# Designing a minibinder against a Lactobacillales SDR family oxidoreductase

Target, an SDR family oxidoreductase from Lactobacillales: NLFGVFNMTKFAMKKMQRARKGCIINLSSIAGLHGNLGQANYSSTKAGIVGLTKTTAQEGALRGIRCNAVAPGMIKTAMTAKLGDSYIADWEEKIPAKRFGTPDEVAQVVEFLIKNEYMNGQLITVDGGLTM

Starting minibinder: GIRVEIFAQLQVTPDGLDIKITFEAYDDDGEEEVEELEVSLDFEEAEEFLEEFEEAIEEEIEKQPAEIRIPLIPLLALVQTMRKVAKRLRKEN

Structure prediction before any mutation:
Amino acid sequence: NLFGVFNMTKFAMKKMQRARKGCIINLSSIAGLHGNLGQANYSSTKAGIVGLTKTTAQEGALRGIRCNAVAPGMIKTAMTAKLGDSYIADWEEKIPAKRFGTPDEVAQVVEFLIKNEYMNGQLITVDGGLTM
Amino acid sequence: GIRVEIFAQLQVTPDGLDIKITFEAYDDDGEEEVEELEVSLDFEEAEEFLEEFEEAIEEEIEKQPAEIRIPLIPLLALVQTMRKVAKRLRKEN
């Protein structure tokens, strides 16, 4: 939840403050779409991470520390088949890209945020256009 | 039913990668259970840790009934994403 993310962010900022510039990436839960998450829970979690990310970015900017967030949509693994064919097909129909994304597609965005020093305090949704 | 939310935080450090994973479980009564995993690793250690974590999650998915398996599959995707990040950072020197 927000408390856990907040504590980790504070620990990381202290560590980086002593050495040099750093980059913090908050990854929201993919389980929010695959589990029993109601629409309100996913939206609430996403909004909470946005707020914490912006606060952390504001505090860290004085020390050269950036903080951004990534919210993945439906992501495929080798075990995705265990969710059931109709479940997968239903989601693929809802996703404009008509497929699940891959872990590497999300990792590309994380890497971009780590490398792009002008990105700070932002959430990037990587969901094939799903729009929760 | 039981609702599970999983968050991950990655911190790039001079020596590697700090990884924190937070698990929040809620029941219908609003009772909250929070568990956290936190490790600090160099980039090679992070990739190895995440690979081992993936394998452990895959084993649990094979053993468990559907209500346990459902949140584990998205967790696997999150862990695989972090391993891909660690791999990319290790190669980007």
């Amino acid at each position: 939840n927000l408390f856990g993310v907040f504590n980790m962010t504070k620990f990381a900022m202290k560590k980086m403050q002593r050495a040099r510039k750093g980059c913090i990436i908050n990854l929201s839960s993919i389980a929010g779409l695959h589990g029993n998450l109601g629409q309100a829970n996913y939206s609430s979690t996403k909004a909470g991470i946005v707020g914490l990310t912006k606060t952390t970015a504001q505090e860290g900017a004085l020390r050269g520390i950036r903080c951004n967030a990534v919210a993945p949509g439906m992501i495929k693994t080798a075990m995705t088949a265990k969710l059931g064919d109709s479940y997968i097909a239903d989601w693929e129909e809802k996703i404009p890209a008509k497929r699940f994304g891959t872990p590497d597609e999300v990792a590309q965005v994380v890497e971009f945020l780590i490398k792009n020093e002008y990105m700070n305090g932002q959430l990037i949704t990587v969901d094939g256009g799903l729009t929760m | 039913g039981i609702r599970v939310e999983i968050f991950a935080q990655l911190q790039v450090t001079p020596d590697g990668l700090d990884i924190k994973i937070t698990f929040e479980a809620y029941d219908d009564d609003g009772e909250e259970e929070v568990e956290e995993l936190e490790v600090s690793l160099d980039f090679e250690e992070a990739e190895e840790f995440l690979e081992e974590f993936e394998e452990a999650i895959e084993e649990e998915i094979e053993k468990q009934p559907a209500e346990i398996r459902i949140p584990l599959i998205p967790l696997l995707a999150l862990v695989q994403t972090m391993r891909k990040v660690a791999k990319r950072l290790r190669k980007e020197n």

All structures and effects described here are computed, and none has been confirmed by experiment.

## The pairing strand and its surroundings

The first design combines A8F/L10Y/E62Y. On the binder's first strand, Ala8 and Leu10 make backbone hydrogen bonds with target Leu27 and Ile25, respectively, and both rest against Leu27. Glu62, in the first helix, forms a salt bridge with target Lys82. The combination is predicted to impair binding severely, so the starting design remains the parent sequence, the best so far.

Phe8 keeps the old contacts. Tyr10 meets target Ile25, Val110 and Ile114 but loses its backbone bond, as does binder Val12, while Tyr62 touches Lys82 without a salt bridge. The rings may pry the paired strands apart, though no single substitution can be blamed.

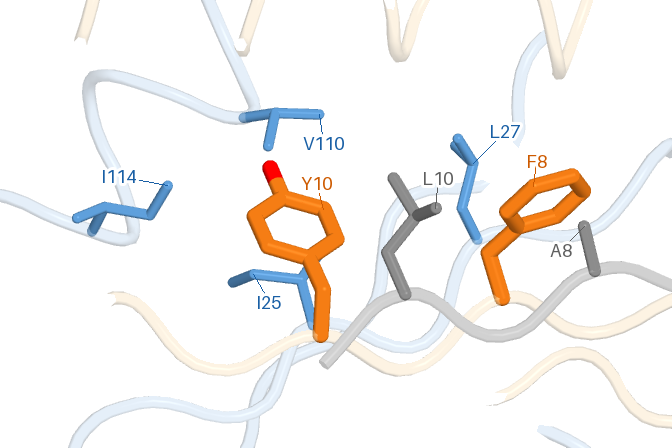
L10Y and A8F near target Ile25, Leu27, Val110 and Ile114, with old side chains gray, new ones orange and target residues blue. These views use one predicted model apiece and draw its polar contacts as dashes; the discussion ignores those that don't recur across predictions.

L78Y replaces a leucine in the binder's second helix that lies against target Leu27. Predicted binding is essentially unchanged. Tyr78 reaches further, to target Ser28 and Ser29, and hydrogen bonds to the Ser29 backbone. Binder Ile6 loses its own bond to Ser29, so gain and loss may cancel, and Leu78 stays.

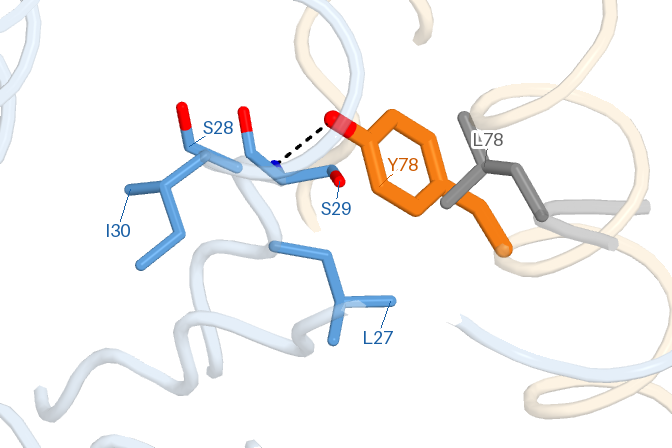
L78Y beside target Leu27, Ser28 and Ser29.

F7I removes a first-strand ring that contacts target Ile49. This is predicted to make little difference to binding and is not kept. Ile7 only grazes target Leu27, suggesting that the ring's contact is dispensable.

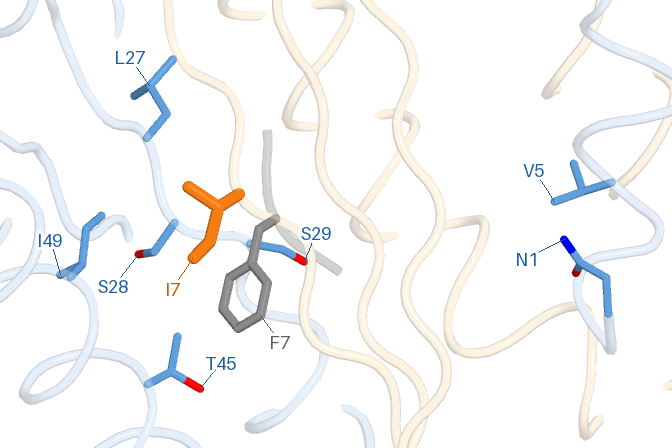
F7I with target Leu27, Thr45 and Ile49.

Next comes A8Y/I19K/E62H. Ala8 pairs with target Leu27, Glu62 bridges to target Lys82, and Ile19, on the second strand, has no lasting target contact. The design is predicted to impair binding greatly and is dropped.

Tyr8 still pairs with Leu27, but the bond between binder Ile6 and target Ser29 disappears, and His62 hardly reaches target Met79 and Lys82. Lys19 remains off the interface, where its charge might disturb the binder's fold. As in the first design, a ring at 8 comes with loss of the acid at 62, so their effects cannot be separated.

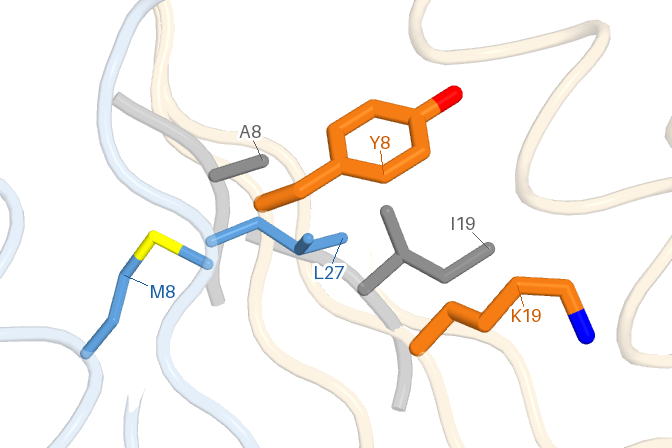
A8Y and I19K with target Met8 and Leu27.

E38W changes a third-strand glutamate that just brushes target Phe11. Predicted binding holds level. Trp38 settles against target Met16, while binder Phe7 leaves target Ile49. The new hydrophobic contact brings no apparent net gain, and Glu38 is retained.

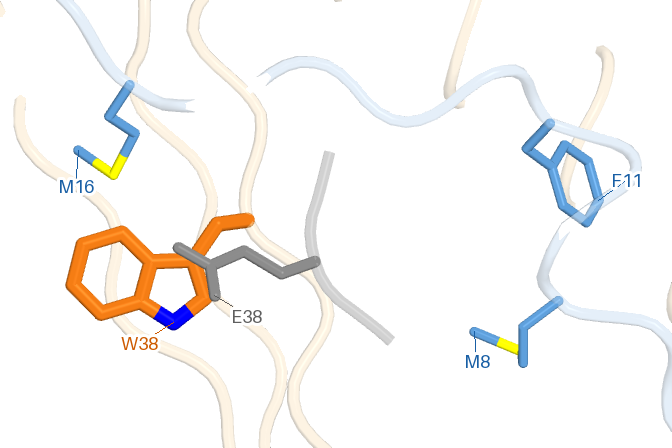
E38W near target Met8, Phe11 and Met16.

Binder Val12 makes a backbone bond with target Cys23 and leans on target Ile114. Enlarging it with V12W is predicted to leave binding much as it was. Tryptophan preserves both interactions, so there seems to be spare room at this end of the strand. The parent sequence is unchanged.

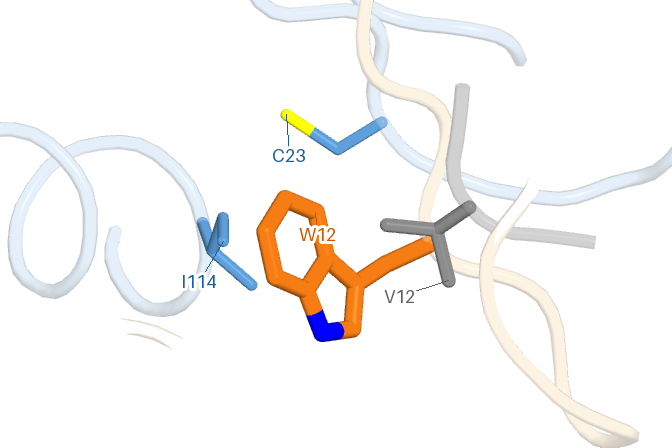
V12W beside target Cys23 and Ile114.

Q9N shortens a first-strand side chain that contacts target Met8, Thr9 and Ile24 and hydrogen bonds to Thr9 and Asn26. The predicted effect on binding is negligible. Asn9 retains only the Asn26 bond, which suggests that the longer reach is optional. Gln9 stays.

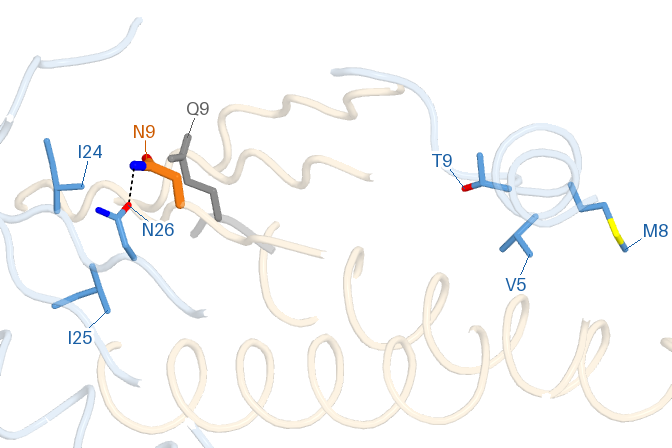
Q9N among target Met8, Thr9, Ile24 and Asn26.

On the second strand, E24H replaces a glutamate that scarcely meets target Leu2. Binding is predicted to stay about the same, and the substitution is left out. His24 has no consistent target contact, as might be expected at the margin of the interface.

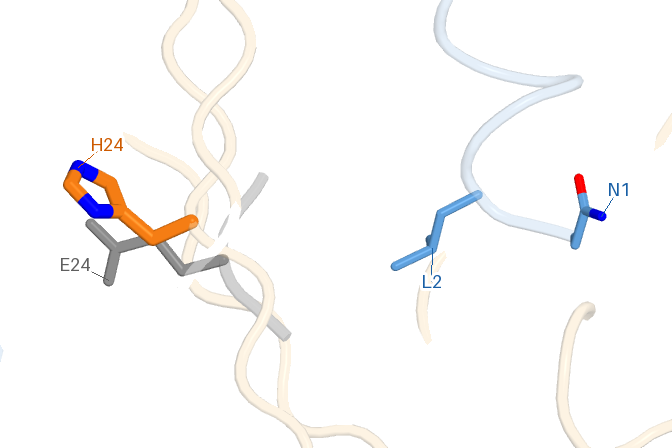
E24H near target Asn1 and Leu2.

## The binder's helices and nearby strands

I73N puts an amide in the second helix, where isoleucine rests on target Leu83. It is predicted to improve binding, and this design becomes the parent sequence.

Asn73 keeps the Leu83 contact and adds hydrogen bonds to target Thr77 and the backbone of target Ile75. Binder Ile70 also picks up target Tyr87. The likely explanation is that this target loop offers polar partners that an amide can satisfy and a hydrocarbon side chain cannot.

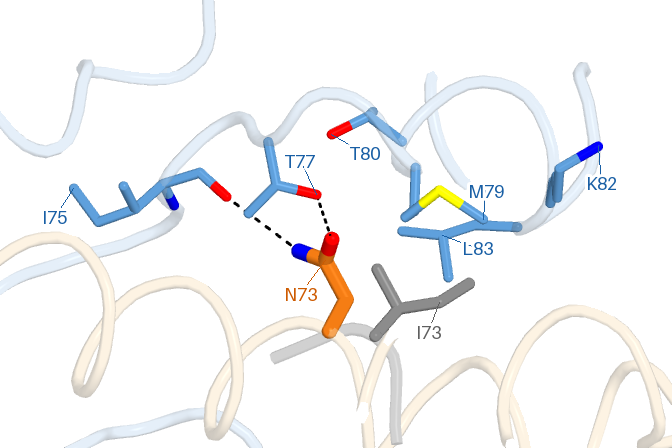
I73N with target Ile75, Thr77 and Leu83.

Further along that helix, Val85 fits against target Ala107 and Val110. V85W is predicted to impair binding sharply and is discarded. Trp85 extends to target Ile114, but binder Leu89 loses that same partner, Met82 leaves target Leu27, and Ile70 leaves target Tyr87. The indole is probably too bulky for the space between the helices and displaces its neighbors.

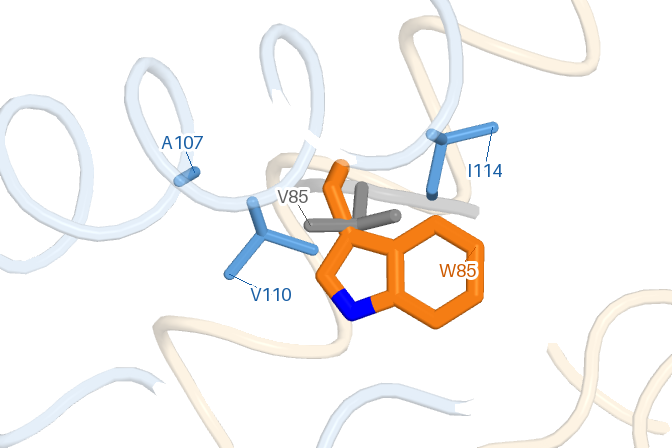
V85W against target Ala107, Val110 and Ile114.

In L17D/E52D/N73S, only Asn73 starts with steady target contacts, at Ile75, Thr77 and Leu83. Leu17 lies on the second strand and Glu52 in the first helix. A large impairment of binding is predicted, so the parent sequence stands.

Ser73 still touches Leu83 but makes neither hydrogen bond, and both aspartates remain off the interface. The lost bonds plausibly contribute. However, Ile73 lacked them too at a smaller cost, so something else, perhaps Asp17 unsettling the fold, may add to the drop.

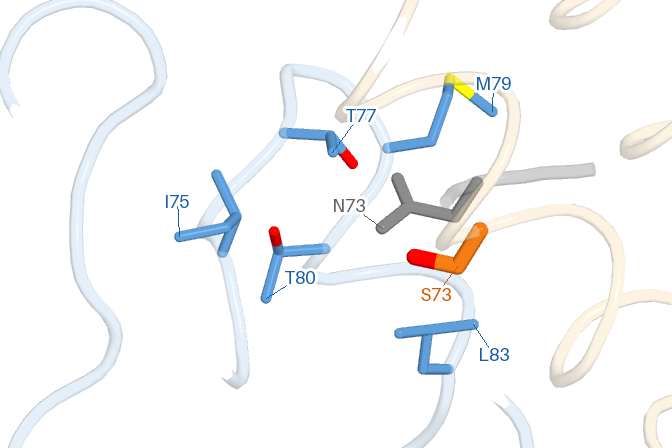
N73S with target Ile75, Thr77 and Leu83.

L37I exchanges isomers at a third-strand position without a stable target contact. Predicted binding hardly moves. Ile37 does not engage the target either, consistent with a conservative swap, and it is not adopted.

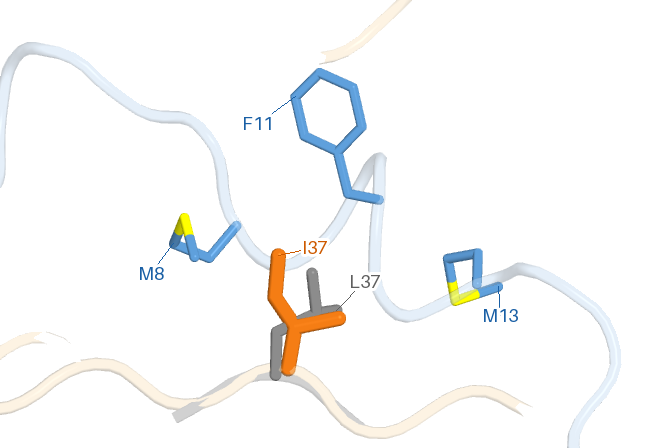
L37I with target Met8, Phe11 and Met13.

E45S/E60Y/I61Q alters the first helix. Glu45 has no regular target partner, Glu60 touches target Val5, and Ile61 touches target Met79. Together the substitutions are predicted to be neutral for binding and are not carried forward.

Ser45 stays free, Tyr60 spreads over target Asn1, Leu2 and Val5, and Gln61 keeps Met79. The binder shifts on the target, gaining contacts through its second helix while Glu58 and Glu62 lose packing. This looks like an even trade.

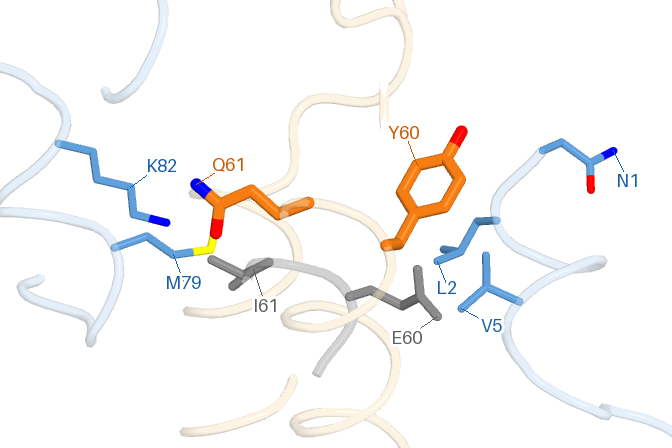
E60Y and I61Q near target Asn1, Leu2, Val5 and Met79.

P74A replaces a second-helix proline that sits against target Ala31. The substitution is predicted to improve binding and joins Asn73 in the parent sequence. Ala74 touches the same residue, and binder Glu67 gains a contact with target His34. These contacts explain little. Removing proline restores a backbone NH and relaxes a rigid ring constraint, which may let the helix sit better.

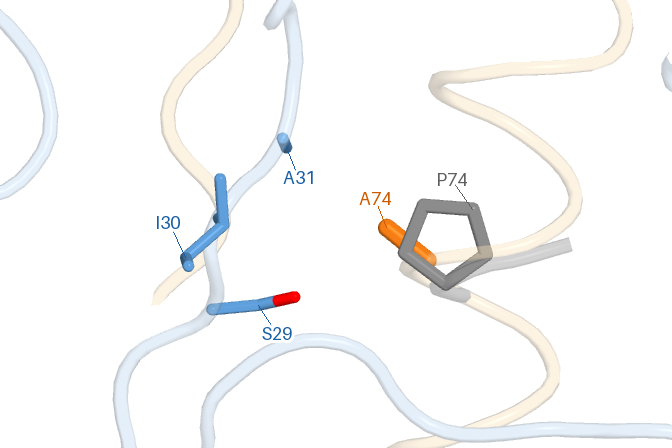
P74A beside target Ser29, Ile30 and Ala31.

## Along the pairing strand and the second helix

Early in the first strand, Arg3 contacts target Asn41. With R3Y, no real change in binding is predicted. Tyr3 only skims target Gly32, Leu37 and Asn41, so the position seems to need neither a charge nor a ring. Arg3 is kept.

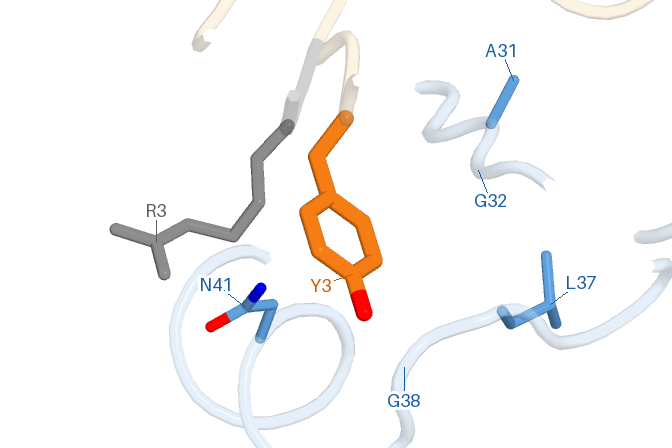
R3Y near target Gly32, Leu37 and Asn41.

I6N/Q9Y/V85W spans both regions. Ile6 pairs with target Ser29 and touches Ala31, Gln9 contacts target Ile24 and hydrogen bonds to Asn26, and Val85 meets target Ala107 and Val110. This design is predicted to impair binding heavily and is set aside.

Asn6 keeps the backbone bond but loses Ala31. Tyr9 lies on target Met16 and Ile24 without the Asn26 bond, and Trp85 contacts target Val110, Glu111 and Ile114. Since V85W alone causes a large predicted loss, it could account for this one, leaving the other two substitutions hard to judge.

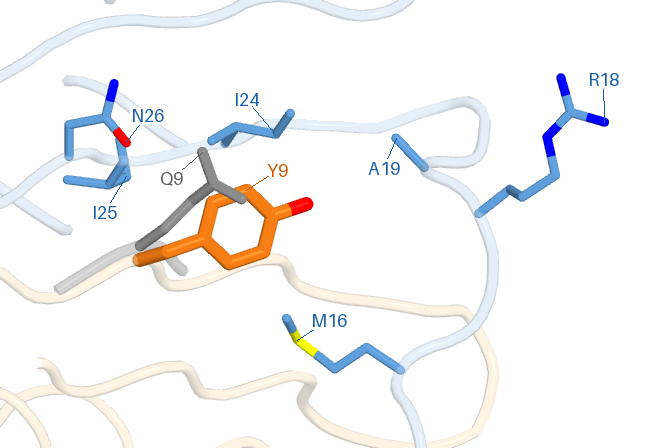
Q9Y with target Met16, Ile24 and Asn26.

Q11I places a strand-favoring, branched residue where glutamine rests on target Ile24. Binding is predicted to be comparable, so Gln11 remains. Ile11 keeps Ile24 and adds target Arg20, while contacts with target Phe6 move between binder residues. Either side chain appears able to cover this spot.

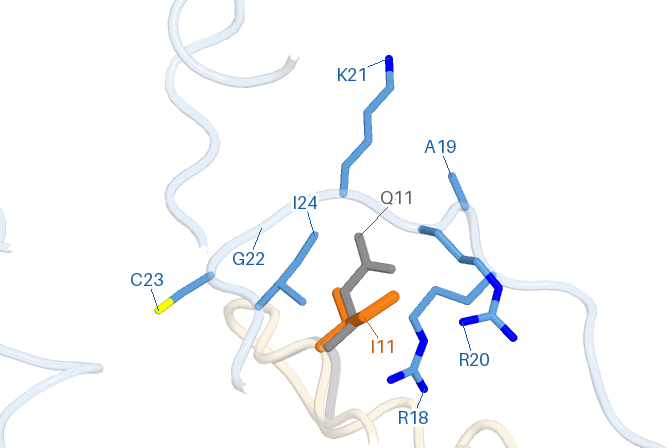
Q11I beside target Arg20 and Ile24.

A74V returns to the second-helix alanine facing target Ala31. It is predicted neither to improve nor to impair binding appreciably, and Ala74 stays. Val74 keeps the contact, while binder Glu67 loses target His34 at no evident cost. This suggests that the earlier gain comes more from removing proline than from alanine's small size or the His34 contact.

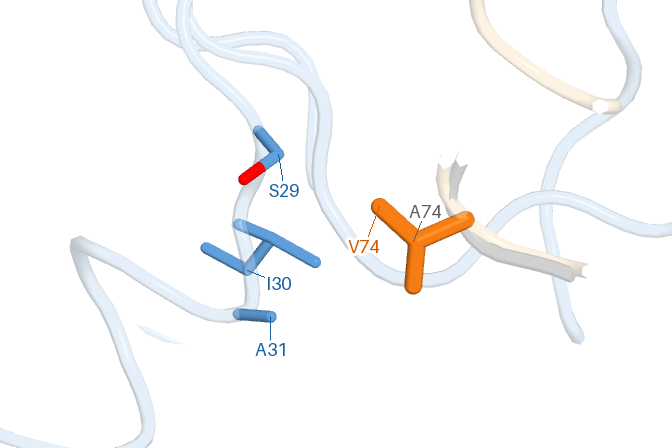
A74V beside target Ser29, Ile30 and Ala31.

V4A/A56E/K84L touches three elements of the binder. Val4, on the first strand, contacts target Ala31. Ala56, in the first helix, grazes target Val5, and Lys84, in the second, lies against target Pro103 and Asp104. The combination is predicted to improve binding and is kept.

Ala4 now makes a backbone hydrogen bond with Ala31, extending the strand pairing. Glu56 has no steady target contact, and Leu84 keeps the lysine's partners. A smaller residue at 4 may let the backbones approach, and leucine may suit the nonpolar proline ring, but none of these substitutions is tested alone.

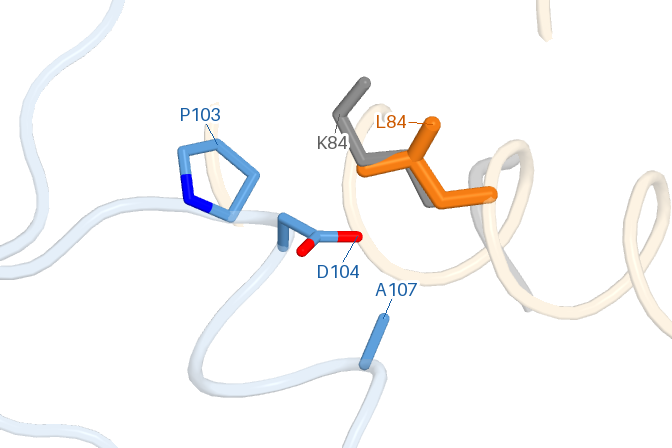
K84L against target Pro103, Asp104 and Ala107.

## What the target wants from a binder

The best design carries V4A/A56E/I73N/P74A/K84L. It has a confidently modelled interface and is predicted to bind far better than the starting design.

Final sequence: GIRAEIFAQLQVTPDGLDIKITFEAYDDDGEEEVEELEVSLDFEEAEEFLEEFEEEIEEEIEKQPAEIRIPLNALLALVQTMRLVAKRLRKEN

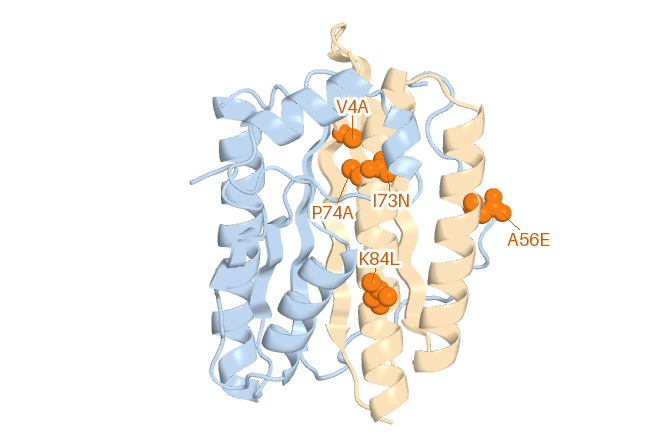
The final complex, with the target pale blue, the binder pale orange and side chains that differ from the start shown as orange spheres.

The predictions favor a binder strand that pairs with the target's backbone, with binder residues 2, 4, 6, 8, 10 and 12 meeting target Leu33, Ala31, Ser29, Leu27, Ile25 and Cys23. Alanine at 4 and 8 and leucine at 10 suit this arrangement. Rings at 8 or 10 appear only in combinations with much weaker predicted binding, so they warrant caution, as does giving up the salt bridge from binder Glu62 to target Lys82. Binder positions 3, 7, 11 and 12 tolerate quite different side chains.

On the second helix, the predictions favor asparagine at 73, able to hydrogen bond with the target loop around Thr77, and alanine or valine over proline at 74. Position 85 calls for a compact hydrophobic residue against target Ala107 and Val110, and tryptophan there is the clearest thing to avoid. Around it, the final model places binder Leu84 on target Pro103 and Leu89 on target Ile114. It also has salt bridges from binder Arg88 to target Asp104 and Glu111 and from binder Glu92 to target Lys115, though their contributions are untested. Overall, the predictions reward backbone pairing and well-placed polar groups more than added bulk.